A methionine sits on one of the target's helices, its flexible, oily side chain at the heart of today's binding site. Around it lies a largely nonpolar surface edged with charged residues. The target is phosphoenolpyruvate--glycerone phosphotransferase from Selenomonadaceae.

Here is its sequence: MVGLVIVTHSAALAHGIAETCRMMAKDARLAVAGGMEDGGFGTSYARIVAAIDAVYGADGVVLLVDAGSSILTVETIVEEMPERRLRMADCPVVEGSVVAAIAAVCGANLDDVVRRAEETRGAAKIGD

And here is the starting binder, a 64-residue minibinder: SAQMEFYKYIYSLAKRILKMFKNLLKAAEDSDDDSDDNKKDIKFSKKVIKQLKGPLKELEELMS

Predicted complex (target, then binder):
């Protein structure tokens, strides 16, 4: 099963998104990396790596990010771990995380999980 | 209450995702594309719609 890591600037936001995902897809392999180690607002490289390690497997991990420095930090981690199957999805973090969780529990591979999450970017355009 | 507002938020989110996949399903079904990729998209859209029914019903009960 593809693992999910939710990366946000706030621990509370990451936990709220994870709770939402589990309501829709209870068996998802999901970890959060919200905020700094000291509980402050921000992005922590170490917390993101720990979250990846917690859910990583042969099917890889998709990272779902809120904005700003979370994106840059995740890009750095992905570049620094070329031996791992890591992808960042470019999507709204809440909608994309829910769709990614459903796709993962339905047995989608990493490329498909990313594609499904990224479809949430253009929901209004797609349904017009 | 704060908990009730959270349930309303999650319900609204689930309804938006449901609408998105109903629209994607209709577009894929109306397409002349008979490819395996399009068939996979139809199947996935149906799975999402089915997966959301239980949670939506539970949320409606919690908000009643």
């Amino acid at each position: 099963m593809v693992g999910l890591v939710i990366v946000t600037h706030s621990a509370a936001l990451a936990h709220g998104i994870a709770e939402t995902c589990r309501m829709m897809a209870k068996d998802a392999r999901l970890a959060v990396a919200g905020g700094m180690e000291d509980g402050g607002f921000g992005t922590s490289y170490a917390r993101i790596v720990a979250a990846i390690d917690a859910v990583y497997g042969a099917d890889g991990v998709v990272l779902l990010v809120d904005a700003g420095s979370s994106i840059l930090t995740v890009e750095t981690i992905v570049e620094e771990m070329p031996e791992r199957r890591l992808r960042m999805a470019d999507c709204p973090v809440v909608e994309g995380s829910v769709v990614a969780a459903i796709a993962a529990v339905c047995g989608a591979n990493l490329d498909d999980v990313v594609r499904r999450a990224e479809e949430t970017r253009g929901a209004a355009k797609i349904g017009d | 209450s704060a908990q009730m507002e959270f349930y309303k938020y999650i319900y609204s989110l689930a309804k938006r995702i449901l609408k998105m996949f109903k629209n994607l399903l209709k577009a894929a079904e109306d397409s002349d594309d008979d490819s395996d990729d399009n068939k996979k998209d139809i199947k996935f859209s149906k799975k999402v719609i089915k997966q959301l029914k239980g949670p939506l019903k539970e949320l409606e009960e919690l908000m009643s």

Nothing here was measured; structures and binding outcomes alike are computational predictions.

That methionine is the target's Met24. At the start, the binder's first helix reached it through Ala14, and the second through Gln51, Leu52 and Pro55. Each substitution was made on the best design so far and compared with it.

## Design 1: position 20

M20W brought no predicted change in binding from the starting design. On the binder's first helix, Met20 had rested against the target's Thr120. The larger tryptophan lay against target Glu119, Gly122 and Ala123 instead, apparently an even trade. Methionine stayed.

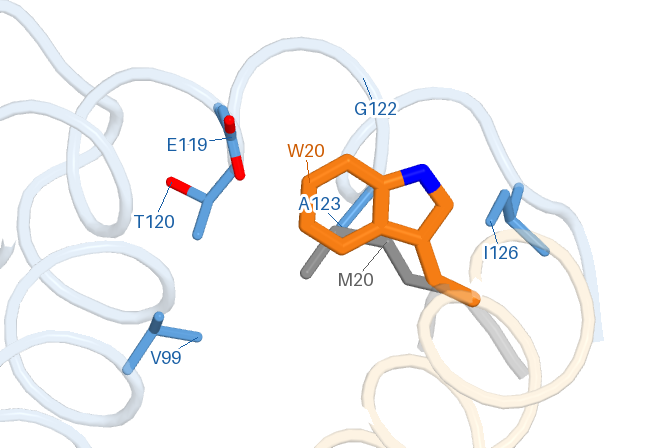
M20W, with the old side chain gray, the new one orange and target residues, including Glu119, Thr120 and Ala123, blue. Dashes in these pictures mark polar contacts in a single prediction; the discussion ignores those that don't recur across predictions.

## Design 2: position 6

Bearing F6H, the binder was predicted to bind with about the same strength. Its first-helix Phe6 had leaned on the target's Glu19, and histidine hydrogen-bonded to that residue instead. Such a bond competes with water, which may explain the lack of gain. Phenylalanine was kept.

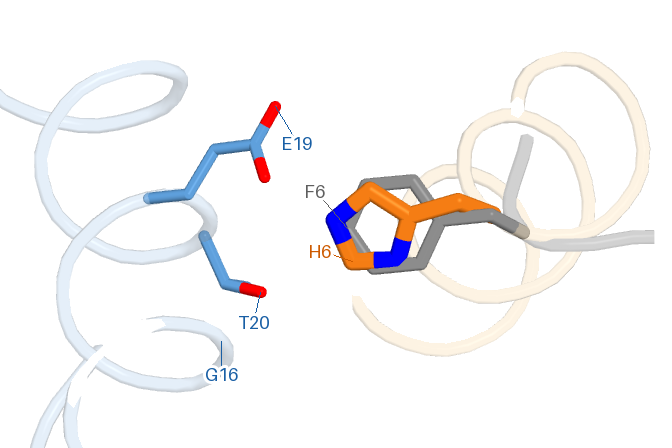
F6H beside the target's Gly16, Glu19 and Thr20.

## Design 3: position 41

Predicted binding after D41E remained comparable. On the binder's second helix, Asp41 had formed salt bridges with target Arg115 and Arg116, while the longer glutamate paired only with Arg116. Elsewhere, gains and losses may have balanced: binder Phe44 reached target Ala108, for example, but binder Lys40 parted from target Asp112. The starting design stood.

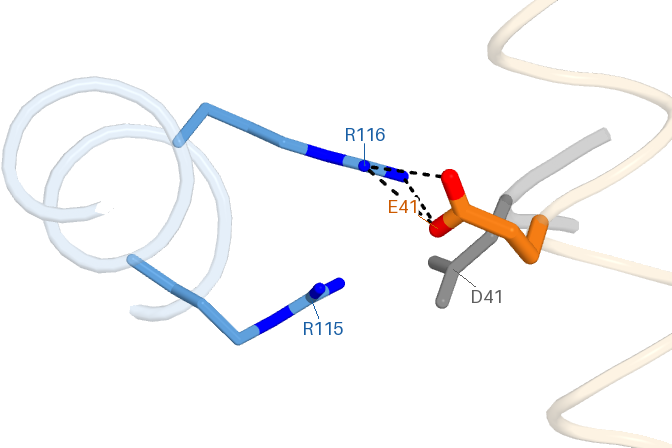
D41E with the target's Arg115 and Arg116.

## Design 4: position 51

The Q51H variant showed greatly improved predicted binding. The binder's second-helix Gln51 had hydrogen-bonded to the backbone of target Met24 and touched target Ile102. Histidine preserved the bond and set its ring against target Cys106. Binder Met20, Phe21 and Phe44 also gained contacts with target Val99, Arg116 and Cys106, respectively.

A rigid ring that both bonds and packs may have helped seat both helices. This became the best design so far.

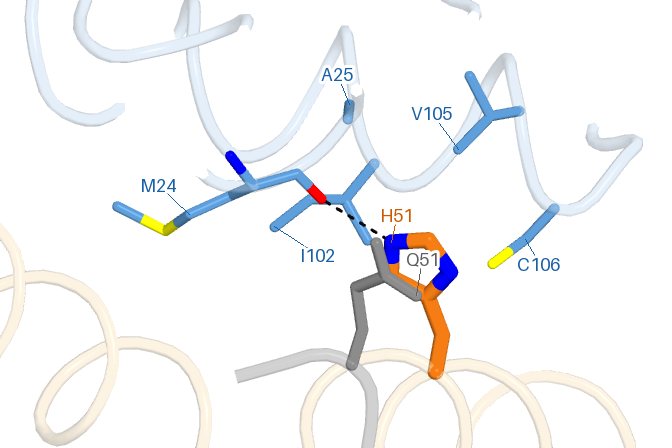
Q51H among the target's Met24, Ile102, Val105 and Cys106.

## Design 5: position 13

L13W was a predicted regression from the best design so far. In that design, the binder's first-helix Leu13 touched target Met24. Tryptophan met target Glu95 and Val98 instead, which suggests that its extra surface did not repay leaving the methionine. Leucine stayed.

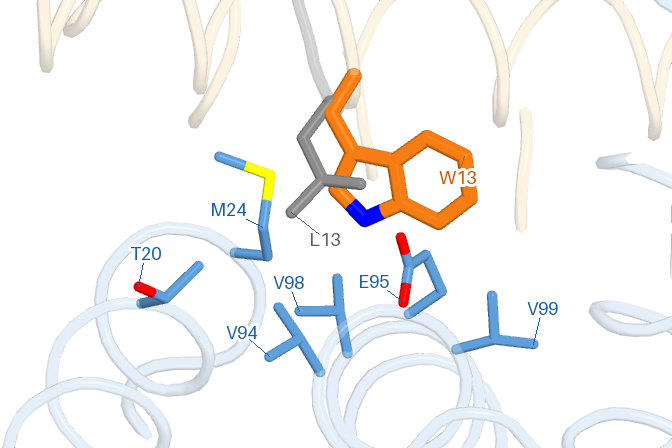
L13W near the target's Met24, Glu95 and Val98.

## Design 6: position 59

With L59M, the binder was expected to hold the target about as strongly as before. Leucine and methionine, both nonpolar and similar in size, each lay against target Met23 from this spot late in the second helix. The substitution was not carried forward.

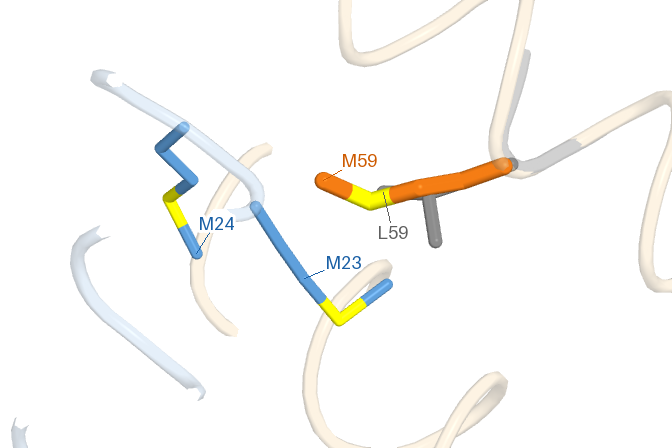
L59M beside the target's Met23 and Met24.

## Design 7: position 51

Modelled binding after H51L deteriorated sharply. Leucine's side chain cannot form a hydrogen bond, so the binder's link to the backbone of target Met24 disappeared. Where histidine had pressed against target Cys106, leucine only grazed Met24, Val105 and Cys106. Losing both bond and fit probably explains the drop, and His51 remained.

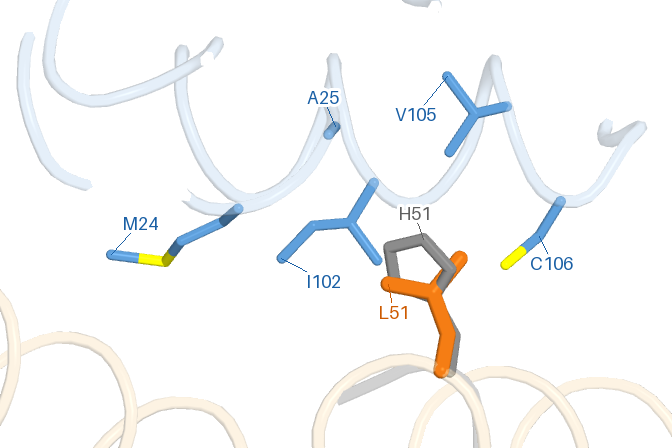
H51L with the target's Met24, Val105 and Cys106.

## Design 8: position 55

The P55W variant showed reduced predicted binding. The binder's second-helix Pro55 had sat against target Met24. Tryptophan kept that contact, added packing against target Met23 and hydrogen-bonded to its backbone. Those contacts do not explain the decline, though so large a ring may have been hard to accommodate. It was set aside.

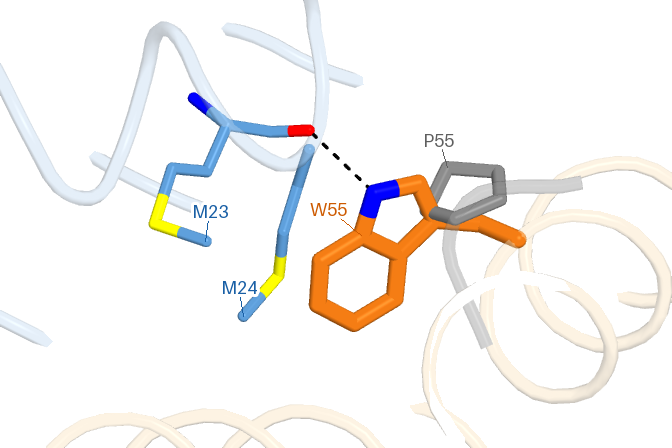
P55W next to the target's Met23 and Met24.

## Design 9: position 41

D41T took predicted binding a step back from the best design so far. The salt bridges from binder Asp41 to target Arg115 and Arg116 gave way to a hydrogen bond with Arg116. A neutral hydroxyl presumably suited this positive patch less well than a negative charge. Aspartate stayed.

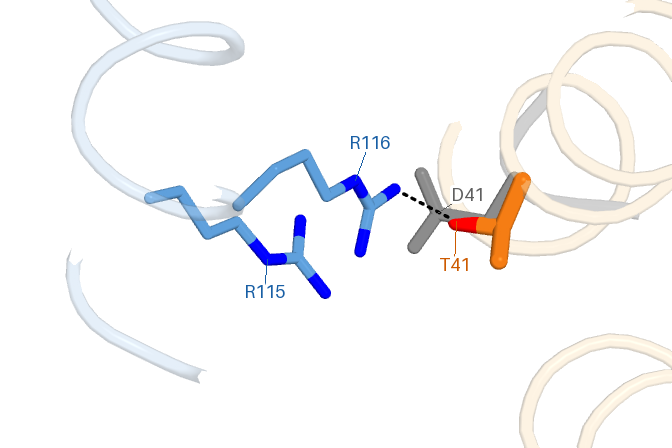
D41T facing the target's Arg115 and Arg116.

## Design 10: position 55

Bearing P55V, the binder was predicted to bind more strongly. Valine touched target Met24, as proline had. The new contacts came on the binder's other helix, where Phe6, Tyr9 and Ile10 reached target Met23, Thr20 and Met24, respectively.

Proline disrupts a helix's backbone hydrogen bonding, so replacing it without tryptophan's bulk may have let the binder settle. Q51H/P55V became the best design so far.

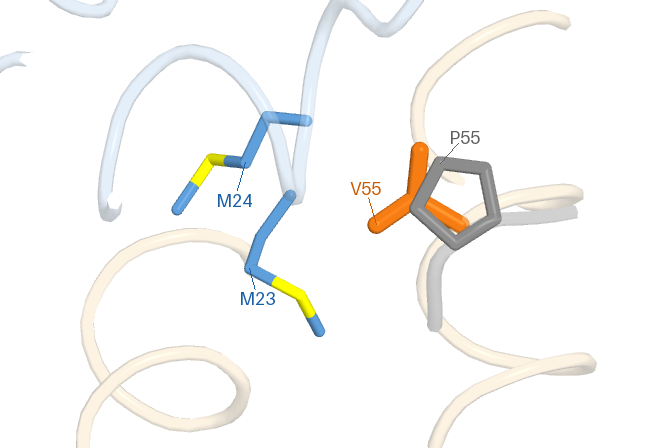
P55V alongside the target's Met23 and Met24.

## Design 11: position 51

Computed binding after H51M deteriorated. Methionine lay against target Ile102 and Cys106, just as histidine did by now, but lacked the hydrogen bond to the backbone of target Met24. Binder Leu52 also slipped off target Ile102. Packing alone was apparently not enough, and histidine was kept.

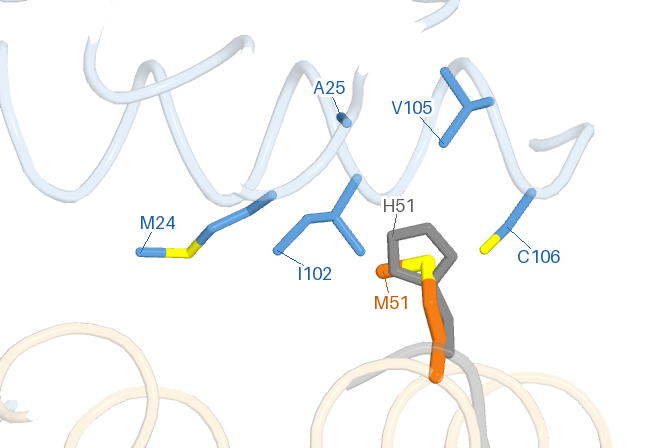
H51M among the target's Met24, Ile102 and Cys106.

## Design 12: position 45

The S45H variant showed weaker predicted binding. On the binder's second helix, serine and histidine alike only brushed target Arg116. The cost may have arisen elsewhere: binder Arg16 lost its hydrogen bond to the backbone of target Ala124, and binder Phe21 and His51 lost touch with target Arg116 and Ile102, respectively. The substitution was dropped.

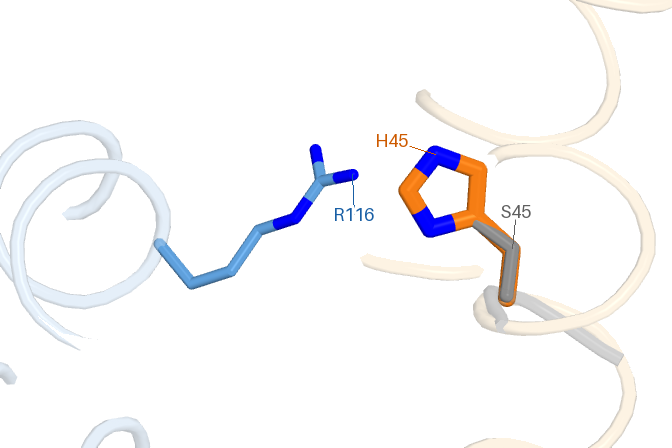
S45H near the target's Arg116.

## Design 13: position 10

I10L made no real difference to predicted binding. From the binder's first helix, isoleucine and leucine both nestled against target Thr20, Met23 and Met24, so this patch seemed indifferent to where the side chain branched. Isoleucine stayed.

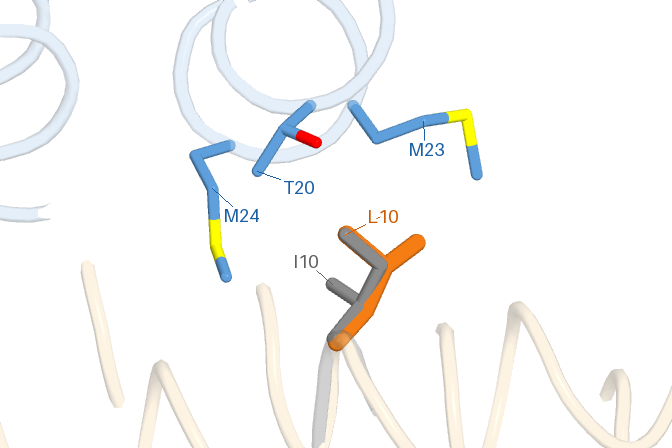
I10L with the target's Thr20, Met23 and Met24.

## Design 14: position 44

Carrying F44Y, the binder was predicted to bind far less strongly. Its second-helix Phe44 had fitted among target Ala103, Cys106, Ala108 and Arg116. Tyrosine held on to Arg116 alone, and binder Lys47 came away from target Cys106.

Tyrosine adds just a hydroxyl, so the likely reading is a snug, mostly nonpolar pocket with no room for a polar tip. Phenylalanine was retained.

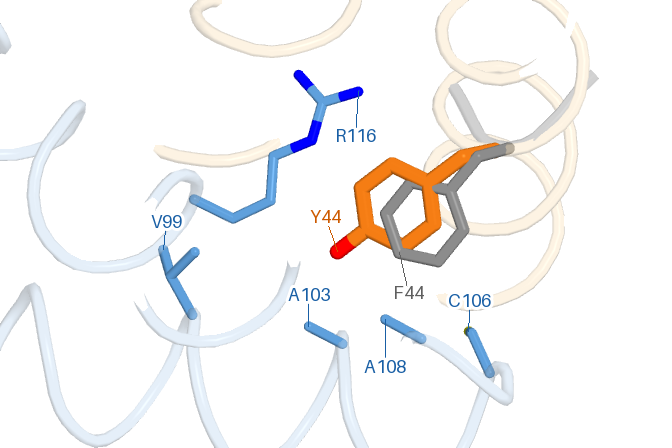
F44Y amid the target's Ala103, Cys106, Ala108 and Arg116.

## Design 15: position 59

Predicted binding after L59I remained comparable. By this point binder Leu59 only skimmed target Met23, and isoleucine made no lasting contact with the target. There was probably little to lose at this edge, and leucine stayed.

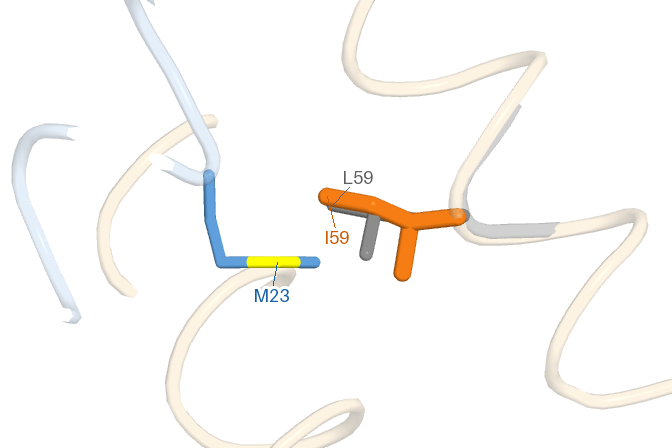
L59I near the target's Met23.

## Design 16: position 41

The D41E variant, this time built on Q51H/P55V, showed reduced predicted binding. Like aspartate, glutamate formed salt bridges with target Arg115 and Arg116. However, binder Leu24 and His51 lost contact with target Glu119 and Ile102, respectively, although binder Ile17 picked up Ile102.

The extra length, harmless earlier, may have nudged a binder that now sat differently. Aspartate was kept.

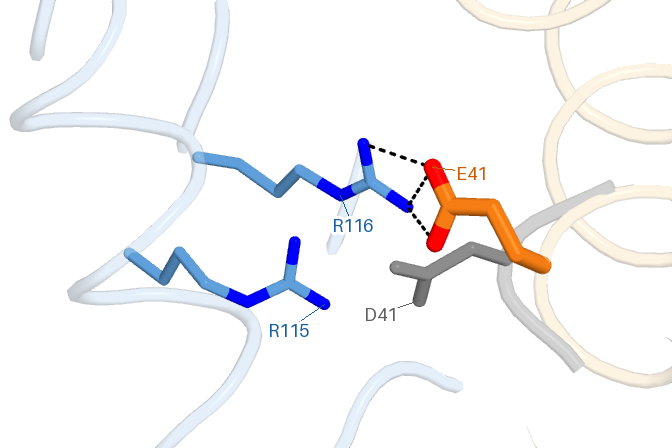
D41E beside the target's Arg115 and Arg116.

## Design 17: position 45

S45D was a predicted improvement on the best design so far. Binder Ser45 had scarcely reached target Arg116, whereas aspartate formed a salt bridge with it, one helical turn from binder Asp41. Since histidine had fared worse here, the gain probably came from negative charge rather than added size. The substitution was carried forward.

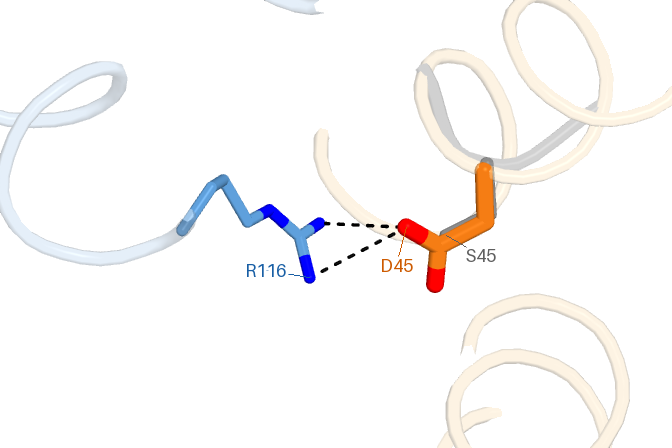
S45D facing the target's Arg116.

## What this target wants

The best design overall was S45D/Q51H/P55V, with a confidently modelled interface and far better predicted binding than the start.

Here is its sequence: SAQMEFYKYIYSLAKRILKMFKNLLKAAEDSDDDSDDNKKDIKFDKKVIKHLKGVLKELEELMS

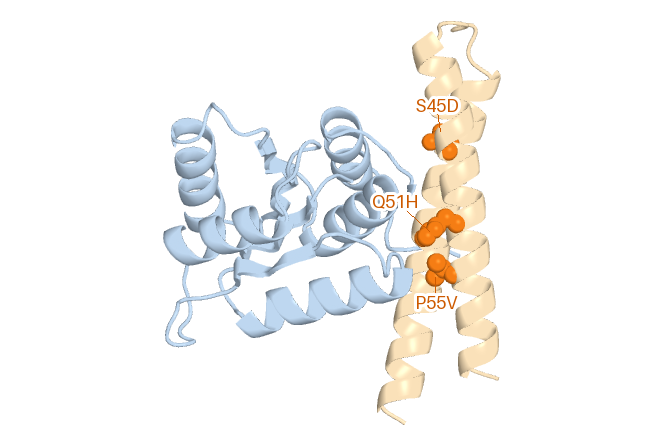
The whole final complex, with the target pale blue, the binder pale orange and the S45D/Q51H/P55V side chains as orange spheres.

So what should you take away? The predictions were most sensitive to binder positions 44 and 51. At 44 they favored phenylalanine's plain ring, tucked beside target Ala103 and Cys106. At 51 they favored histidine, which combined a hydrogen bond to the backbone of target Met24 with packing against target Cys106. Glutamine offered that bond and methionine that packing, but neither matched it.

Opposite target Arg115 and Arg116, the predictions favored short acidic side chains at binder positions 41 and 45. Around target Met24, they favored modest nonpolar ones: valine at binder position 55, leucine at 13, and isoleucine or leucine at 10. Binder positions 6, 20 and 59 tolerated the substitutions tried.

By the same predictions, the things to avoid in the binder were tyrosine at 44, a purely nonpolar side chain at 51, tryptophan at 13 or 55, histidine at 45, and threonine at 41. Even glutamate at 41 was disfavored once His51 and Val55 were in place, so judge each substitution in the design that carries it.